Target, a MaoC-like domain-containing protein: MWRKAVQTRAFATRSAPPFEVRGALTQLPRGELPAVGVDAHVTHTFSLEDTARFAQLSGDSNPIHTDAAFARAHAGLAAPVVQGMLSASLFATIFGRTVHGAVYVSQQLRWRAPLLVGEAVRARIRVVKLHKRFVDCETVCEKVPGGEIVVEGVATVLLPLPKDPAA

Starting nanobody (VHH): QLQLQESGPGLVKPSETLSLTCTVSGGSIDTMFIYWGWIRQPPGKGLEWIGHINRDGKTKYEPSLENRVTISVDTSKNQFSLKLSSVTAADTAVYYCARSIFDGEFDHRGQGTLVTVSS

Numbering is sequential along each chain, with no antibody scheme. The site combined target strands carrying R124 to R126, E138 to E142 and E152 to V154 with loops carrying R112 and P145 to I149. The binder's CDR1 lay along target I149 and E152 to V154, its CDR3 reached from target R126 across E142 to G147, and its framework L2 met target G146 and G147.

All binding verdicts here came from assessing interfaces in predicted structures, so neither structures nor outcomes were measured. Each step altered the best design so far, and replacements were carried forward only where stated.

## Step 1: M32->S/I101->T

Binder M32 lay against target E152 and made a backbone hydrogen bond to it, while binder I101 rested on target R124, V140 and E142. The prediction was that this pair weakened binding. No reliable pose emerged. Both replacements removed nonpolar surface, a plausible cost, but their effects could not be separated.

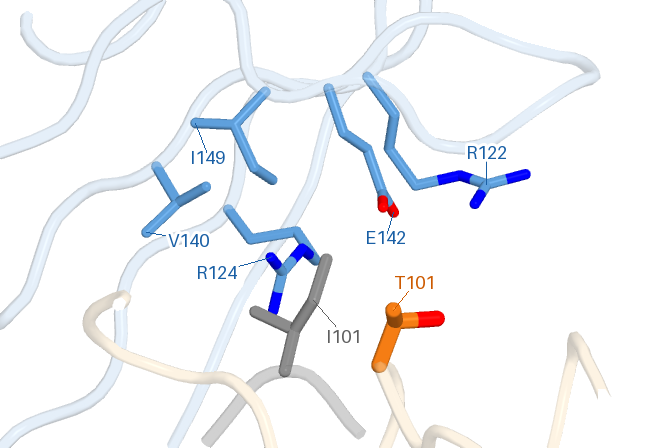
Close-up of I101->T with target R124, V140 and E142, showing the old side chain in gray, the new one in orange and target residues in blue. Only one of the repeated predictions is pictured each time, with dashes for its possible hydrogen bonds; the description keeps to bonds found in a majority of the models.

## Step 2: I34->L/G104->D

In CDR1, I34 touched target I149; in CDR3, G104 had no consistent partner. The mutant was classified as affinity-enhancing in the prediction, and both replacements were carried forward. L34 still touched target I149, and D104 formed a salt bridge with target R124 despite the nearby acidic target D39. Binder F102 gained a backbone hydrogen bond to target R126, and binder H108 met target G147. The new charge pair may have helped, though it was not tested alone.

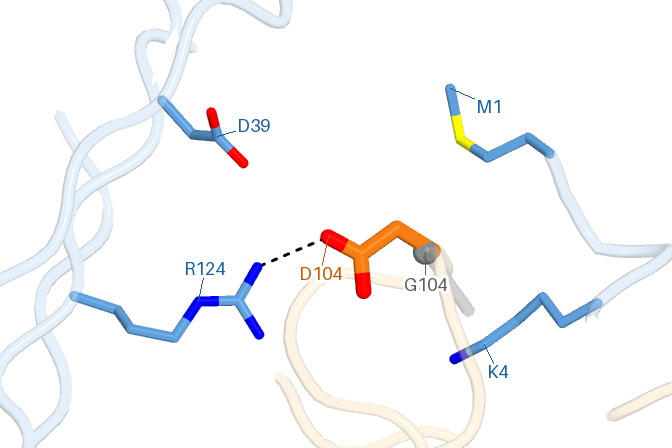
G104->D with target D39 and R124, the old binder laid onto the new pose.

## Step 3: D103->I

Binder D103, in CDR3, only grazed target R126. Grafting D103->I onto the best design so far greatly loosened its predicted grip. The variant could not be placed with confidence. A branched hydrophobe may suit this charged neighbourhood or the loop's shape poorly, but the faint original contact did not explain so large a loss.

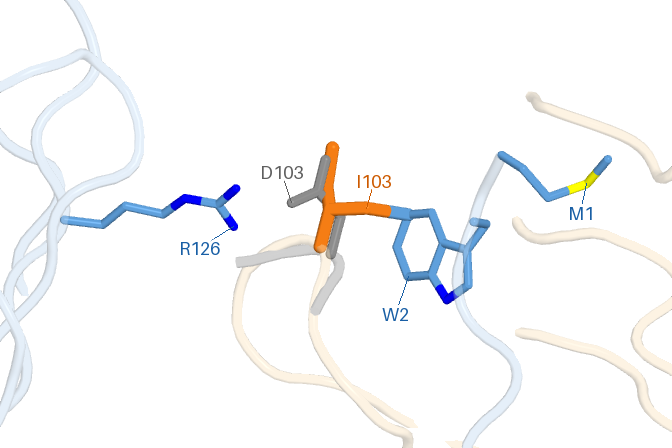
D103->I with target M1, W2 and R126.

## Step 4: R99->V

In CDR3, R99 formed a salt bridge with target E142 and a hydrogen bond to the backbone of target G147. Edited by R99->V, the binder was expected to bind far less strongly. No dependable complex resulted. Short, uncharged valine can supply neither interaction, which probably accounted for the loss.

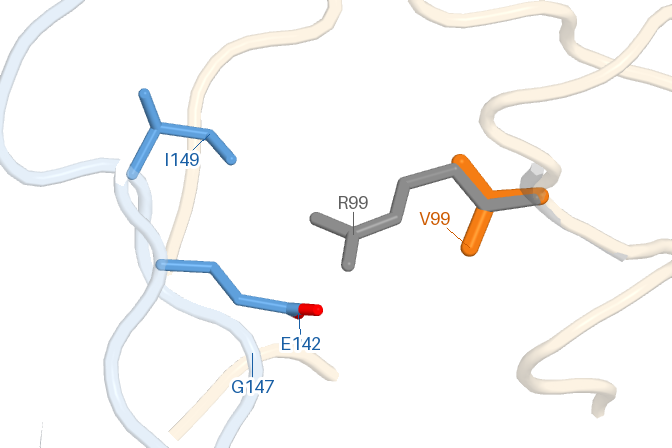
R99->V with target E142, G147 and I149, the variant laid onto the earlier design's pose.

## Step 5: D104->F

Binder D104 paired with target R124, close to target D39. The D104->F variant was one to drop, predicted to bind far worse. Its pose was uncertain. Losing the salt bridge was a likely cause, although a bulky ring among charged residues could have added a penalty of its own.

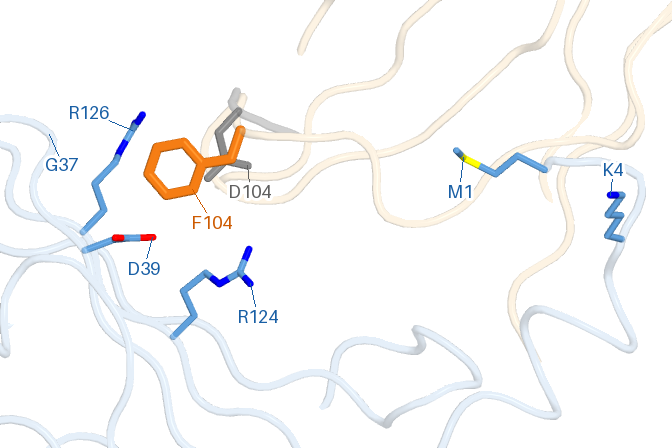
D104->F with target D39, R124 and R126.

## Step 6: H52->T/D103->Q

Binder H52, in CDR2, had no lasting target contact, and D103 brushed target R126. The computed expectation was that these replacements weakened binding. T52 likewise found no partner and Q103 still brushed target R126, but binder H108 lost its packing against target G147. Removing a negative charge near arginine may have hurt, though an indirect effect of T52 remained possible.

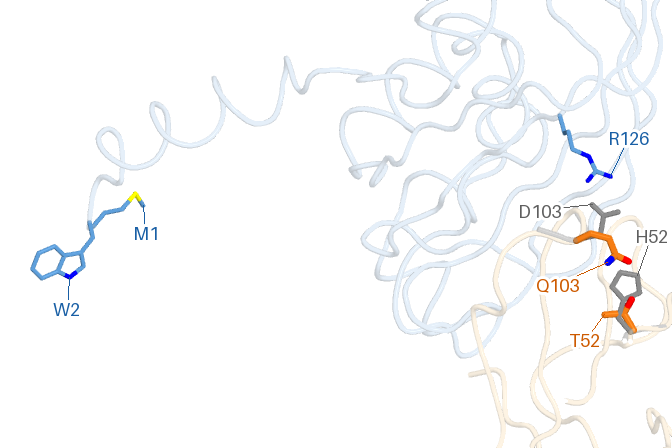
H52->T/D103->Q with target M1, W2 and R126.

## Step 7: L34->P/F106->R

Binder L34 leaned on target I149, while F106 in CDR3 skimmed target Q7. This mutant's predicted class was affinity-enhancing, and it became the best design so far. P34 kept the contact with target I149, and R106 had no steady partner. Binder I101 gained a backbone hydrogen bond to target R124 but stopped packing against target E142. The loops may have settled differently; the contacts did not reveal which replacement helped.

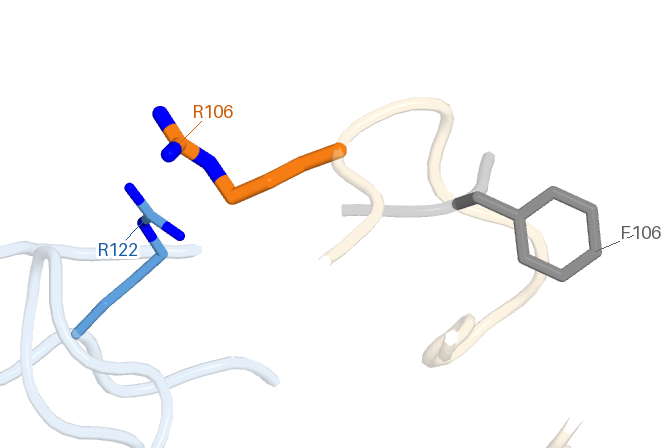
F106->R with target R122, the old binder laid onto the new pose.

## Step 8: G26->R/I101->Y

In CDR1, G26 scarcely reached target E148, while binder I101 held target R124 through packing and a backbone hydrogen bond. Adding this pair to the best design so far sharply loosened its modelled grip. No trustworthy pose was found. Tyrosine may have crowded the strand surface, or CDR1 may have needed glycine's flexibility.

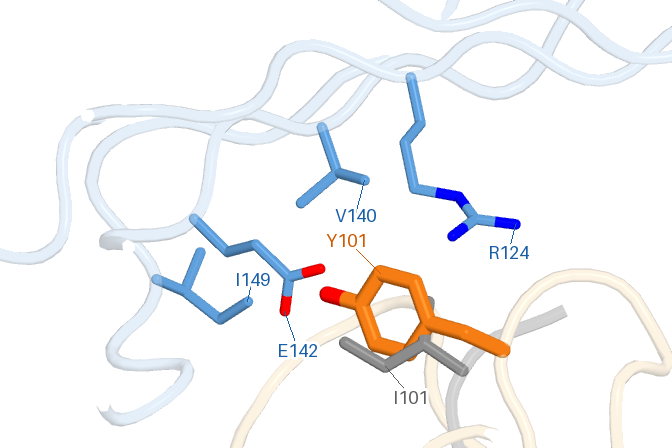
I101->Y with target R124, V140, E142 and I149.

## Step 9: R106->F

Binder R106 made no persistent contact with the target. With phenylalanine restored, the binder was predicted to bind much less strongly. Its placement was unresolved. This reversal isolated one replacement from step 7 and showed that arginine mattered, at least alongside binder P34. Direct contacts did not explain why; an effect on CDR3 shape was one possibility.

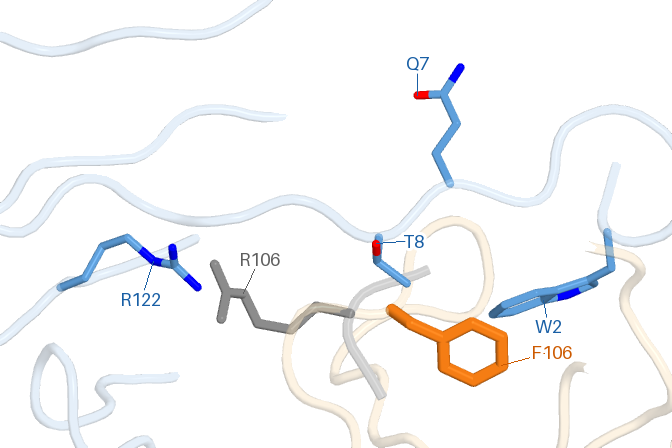
R106->F with target W2, Q7, T8 and R122.

## Step 10: M32->K

Binder M32 lay across target E152 and G153, with a backbone hydrogen bond to the former. The M32->K variant was a discard, with weaker predicted binding. K32 kept the bond and packing at target E152, but formed no salt bridge and lost target G153. Binder F33 traded target V140 for E152, and binder Q1 picked up target G146. Methionine's uncharged chain apparently fitted this strand better than lysine, even beside an acid.

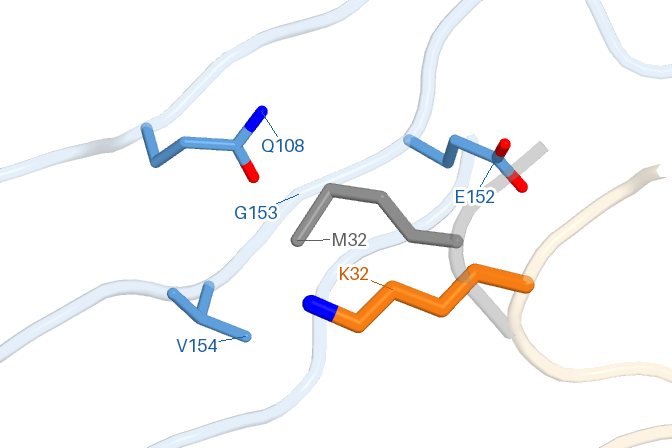
M32->K with target Q108, E152, G153 and V154.

## Step 11: M32->S/I101->L

Binder M32 covered target E152 and G153, and I101 sat against target R124, each also making a backbone hydrogen bond. The forecast was that the pair weakened binding. S32 kept its backbone bond and added a hydrogen bond to target E152, but lost the packing. L101 rested on target V140 instead of R124, binder D104 lost its salt bridge, and binder F33 again exchanged target V140 for E152. The added hydrogen bond seemingly could not repay these combined losses.

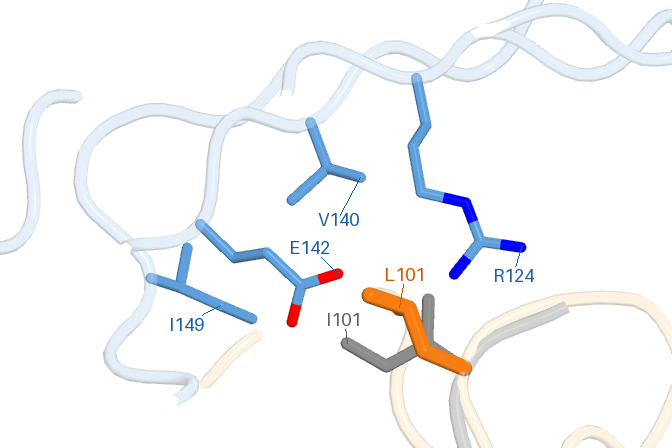
I101->L with target R124, V140, E142 and I149.

## Step 12: T31->R/M32->N

In CDR1, T31 nestled against target R112 and I149, and M32 against target E152 and G153. The mutant's computed classification was strongly affinity-reducing. No credible pose was available to inspect. R31 could have repelled target R112, and N32 lacked methionine's nonpolar reach, but neither could be blamed alone.

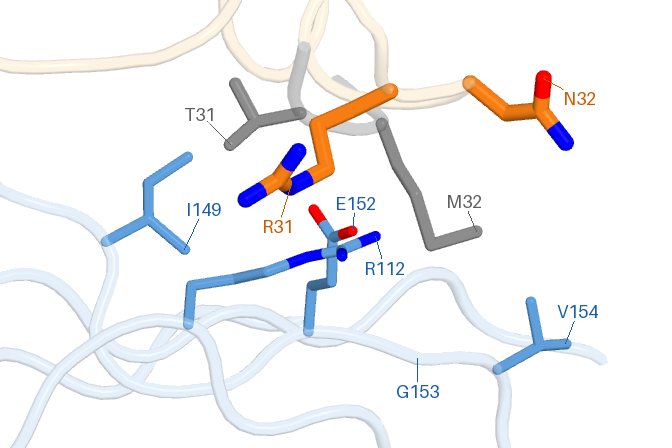
T31->R/M32->N with target R112, I149, E152 and G153.

## Step 13: T31->S/E105->R

Binder T31 contacted target R112 and I149, whereas E105 in CDR3 had no regular partner. Grafting these onto the best design so far left its predicted grip about the same, and they were not kept. S31 only grazed target R112, I149 and E152, and R105 made no stable contact. Threonine's methyl group thus seemed dispensable, unless the two replacements offset each other.

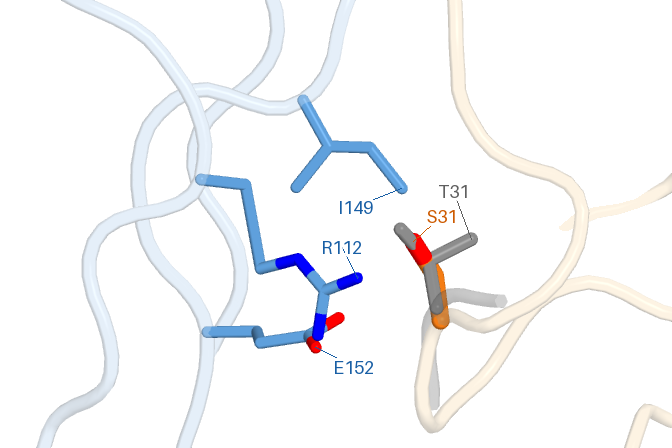
T31->S with target R112, I149 and E152.

## Step 14: M32->E/P34->A

Binder M32 rested on target E152 and G153, and P34 on target I149. With these replacements, the binder was expected to bind far less strongly. The complex could not be modelled reliably. Repulsion between E32 and target E152 was a reasonable suspect, though alanine may also have altered the loop.

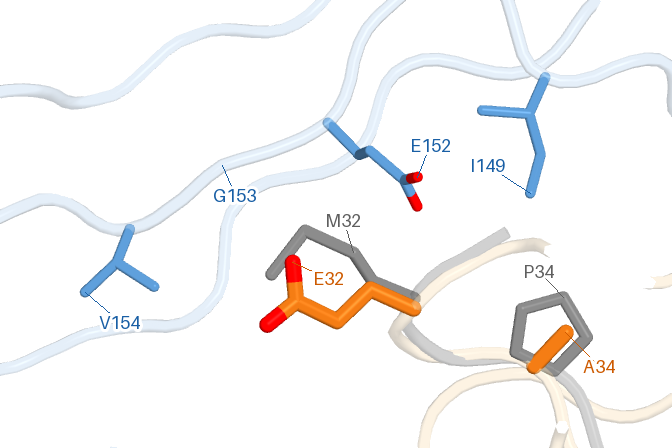
M32->E/P34->A with target I149, E152, G153 and V154.

## Step 15: P34->S

Binder P34 sat against target I149. The P34->S variant was a keeper, predicted to bind better, and became the best design so far. S34 had no sustained target contact. Binder I101 regained packing with target E142 but lost its backbone bond to target R124. Binder F33 left target V140, and binder D103 lost a salt bridge it had by then formed with target R126. These contacts did not explain the gain; release from proline's backbone constraint may have contributed.

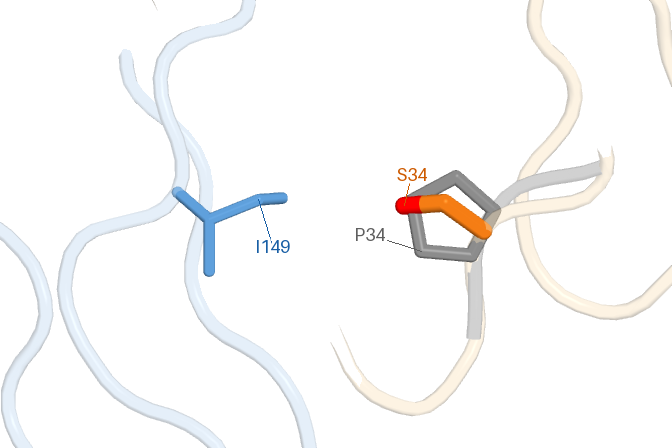
P34->S with target I149.

## Step 16: M32->E/S100->G

Binder M32 still lay on target E152 and G153, while S100 in CDR3 had no fixed partner. The prediction was that this pair weakened binding severely. No convincing pose emerged. As in step 14, an acid beside target E152 probably hurt, but glycine could also have made CDR3 too mobile.

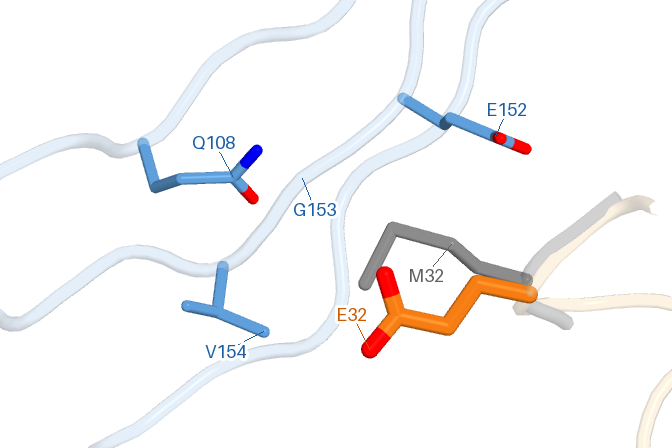
M32->E with target Q108, E152, G153 and V154, the variant laid onto the earlier design's pose.

## Step 17: G27->Y/I101->N

In CDR1, G27 lightly brushed target E148, and binder I101 pressed against target R124 and E142. The mutant was classed as strongly affinity-reducing in the prediction. Its position on the target was uncertain. Asparagine may have sacrificed nonpolar packing against those side chains, or tyrosine may have distorted CDR1.

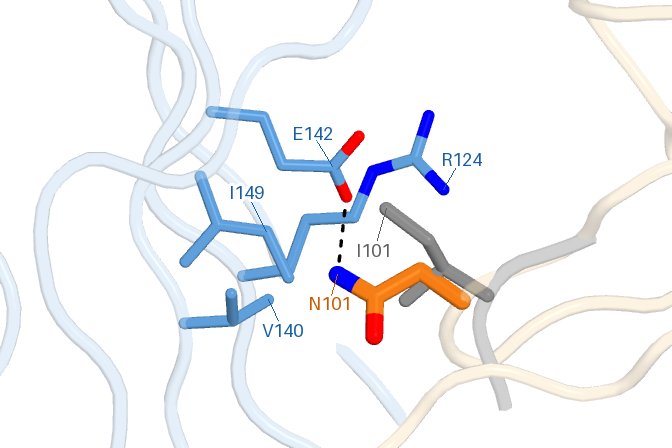
I101->N with target R124, V140, E142 and I149.

## What this target wants from a binder

The best design overall came from step 15: QLQLQESGPGLVKPSETLSLTCTVSGGSIDTMFSYWGWIRQPPGKGLEWIGHINRDGKTKYEPSLENRVTISVDTSKNQFSLKLSSVTAADTAVYYCARSIFDDERDHRGQGTLVTVSS

It differed from the start by I34->S/G104->D/F106->R and was predicted to bind far better, with moderate confidence in the modelled interface.

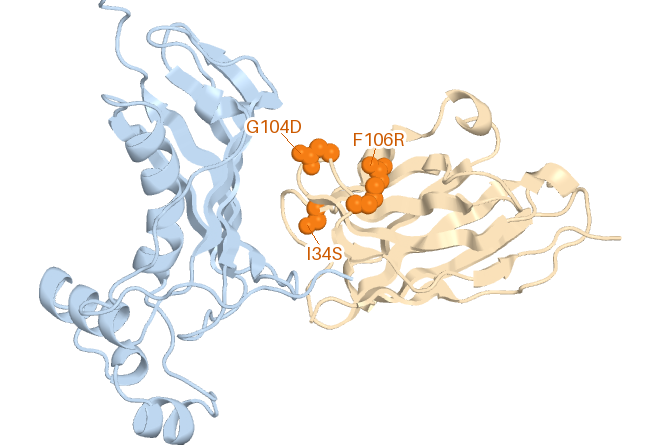
The whole final complex, with the target in pale blue, the binder in pale orange and side chains that differ from the start as orange spheres.

The predictions favored a CDR3 that matched the target's charges: arginine at binder 99 for target E142 and the G147 backbone, and aspartate at binder 104 for target R124. They also favored nonpolar packing, with methionine at binder 32 over target E152 and G153, and isoleucine at binder 101 against target R124 and E142. Position 101 was only ever changed alongside another, so that preference was less certain.

Several untested binder residues also carried the interface. F33 covered target E138, T139 and G153, and F102 covered target R124 to R126, E138 and V140. Binder L2, D30 and H108 held the target's loops through hydrogen bonds involving backbone atoms.

Where direct contact was faint or absent, the predictions still preferred binder S34 to proline, R106 to phenylalanine and D103 to isoleucine, while T31->S/E105->R was tolerated. They argued against hydrophobic replacements at binder 99, 103, 104 and 106, and against lysine at 32. On the weaker evidence of paired replacements, they also disfavored acidic or small polar residues at 32, departures from isoleucine at 101, and bulky residues at 26, 27 and 31.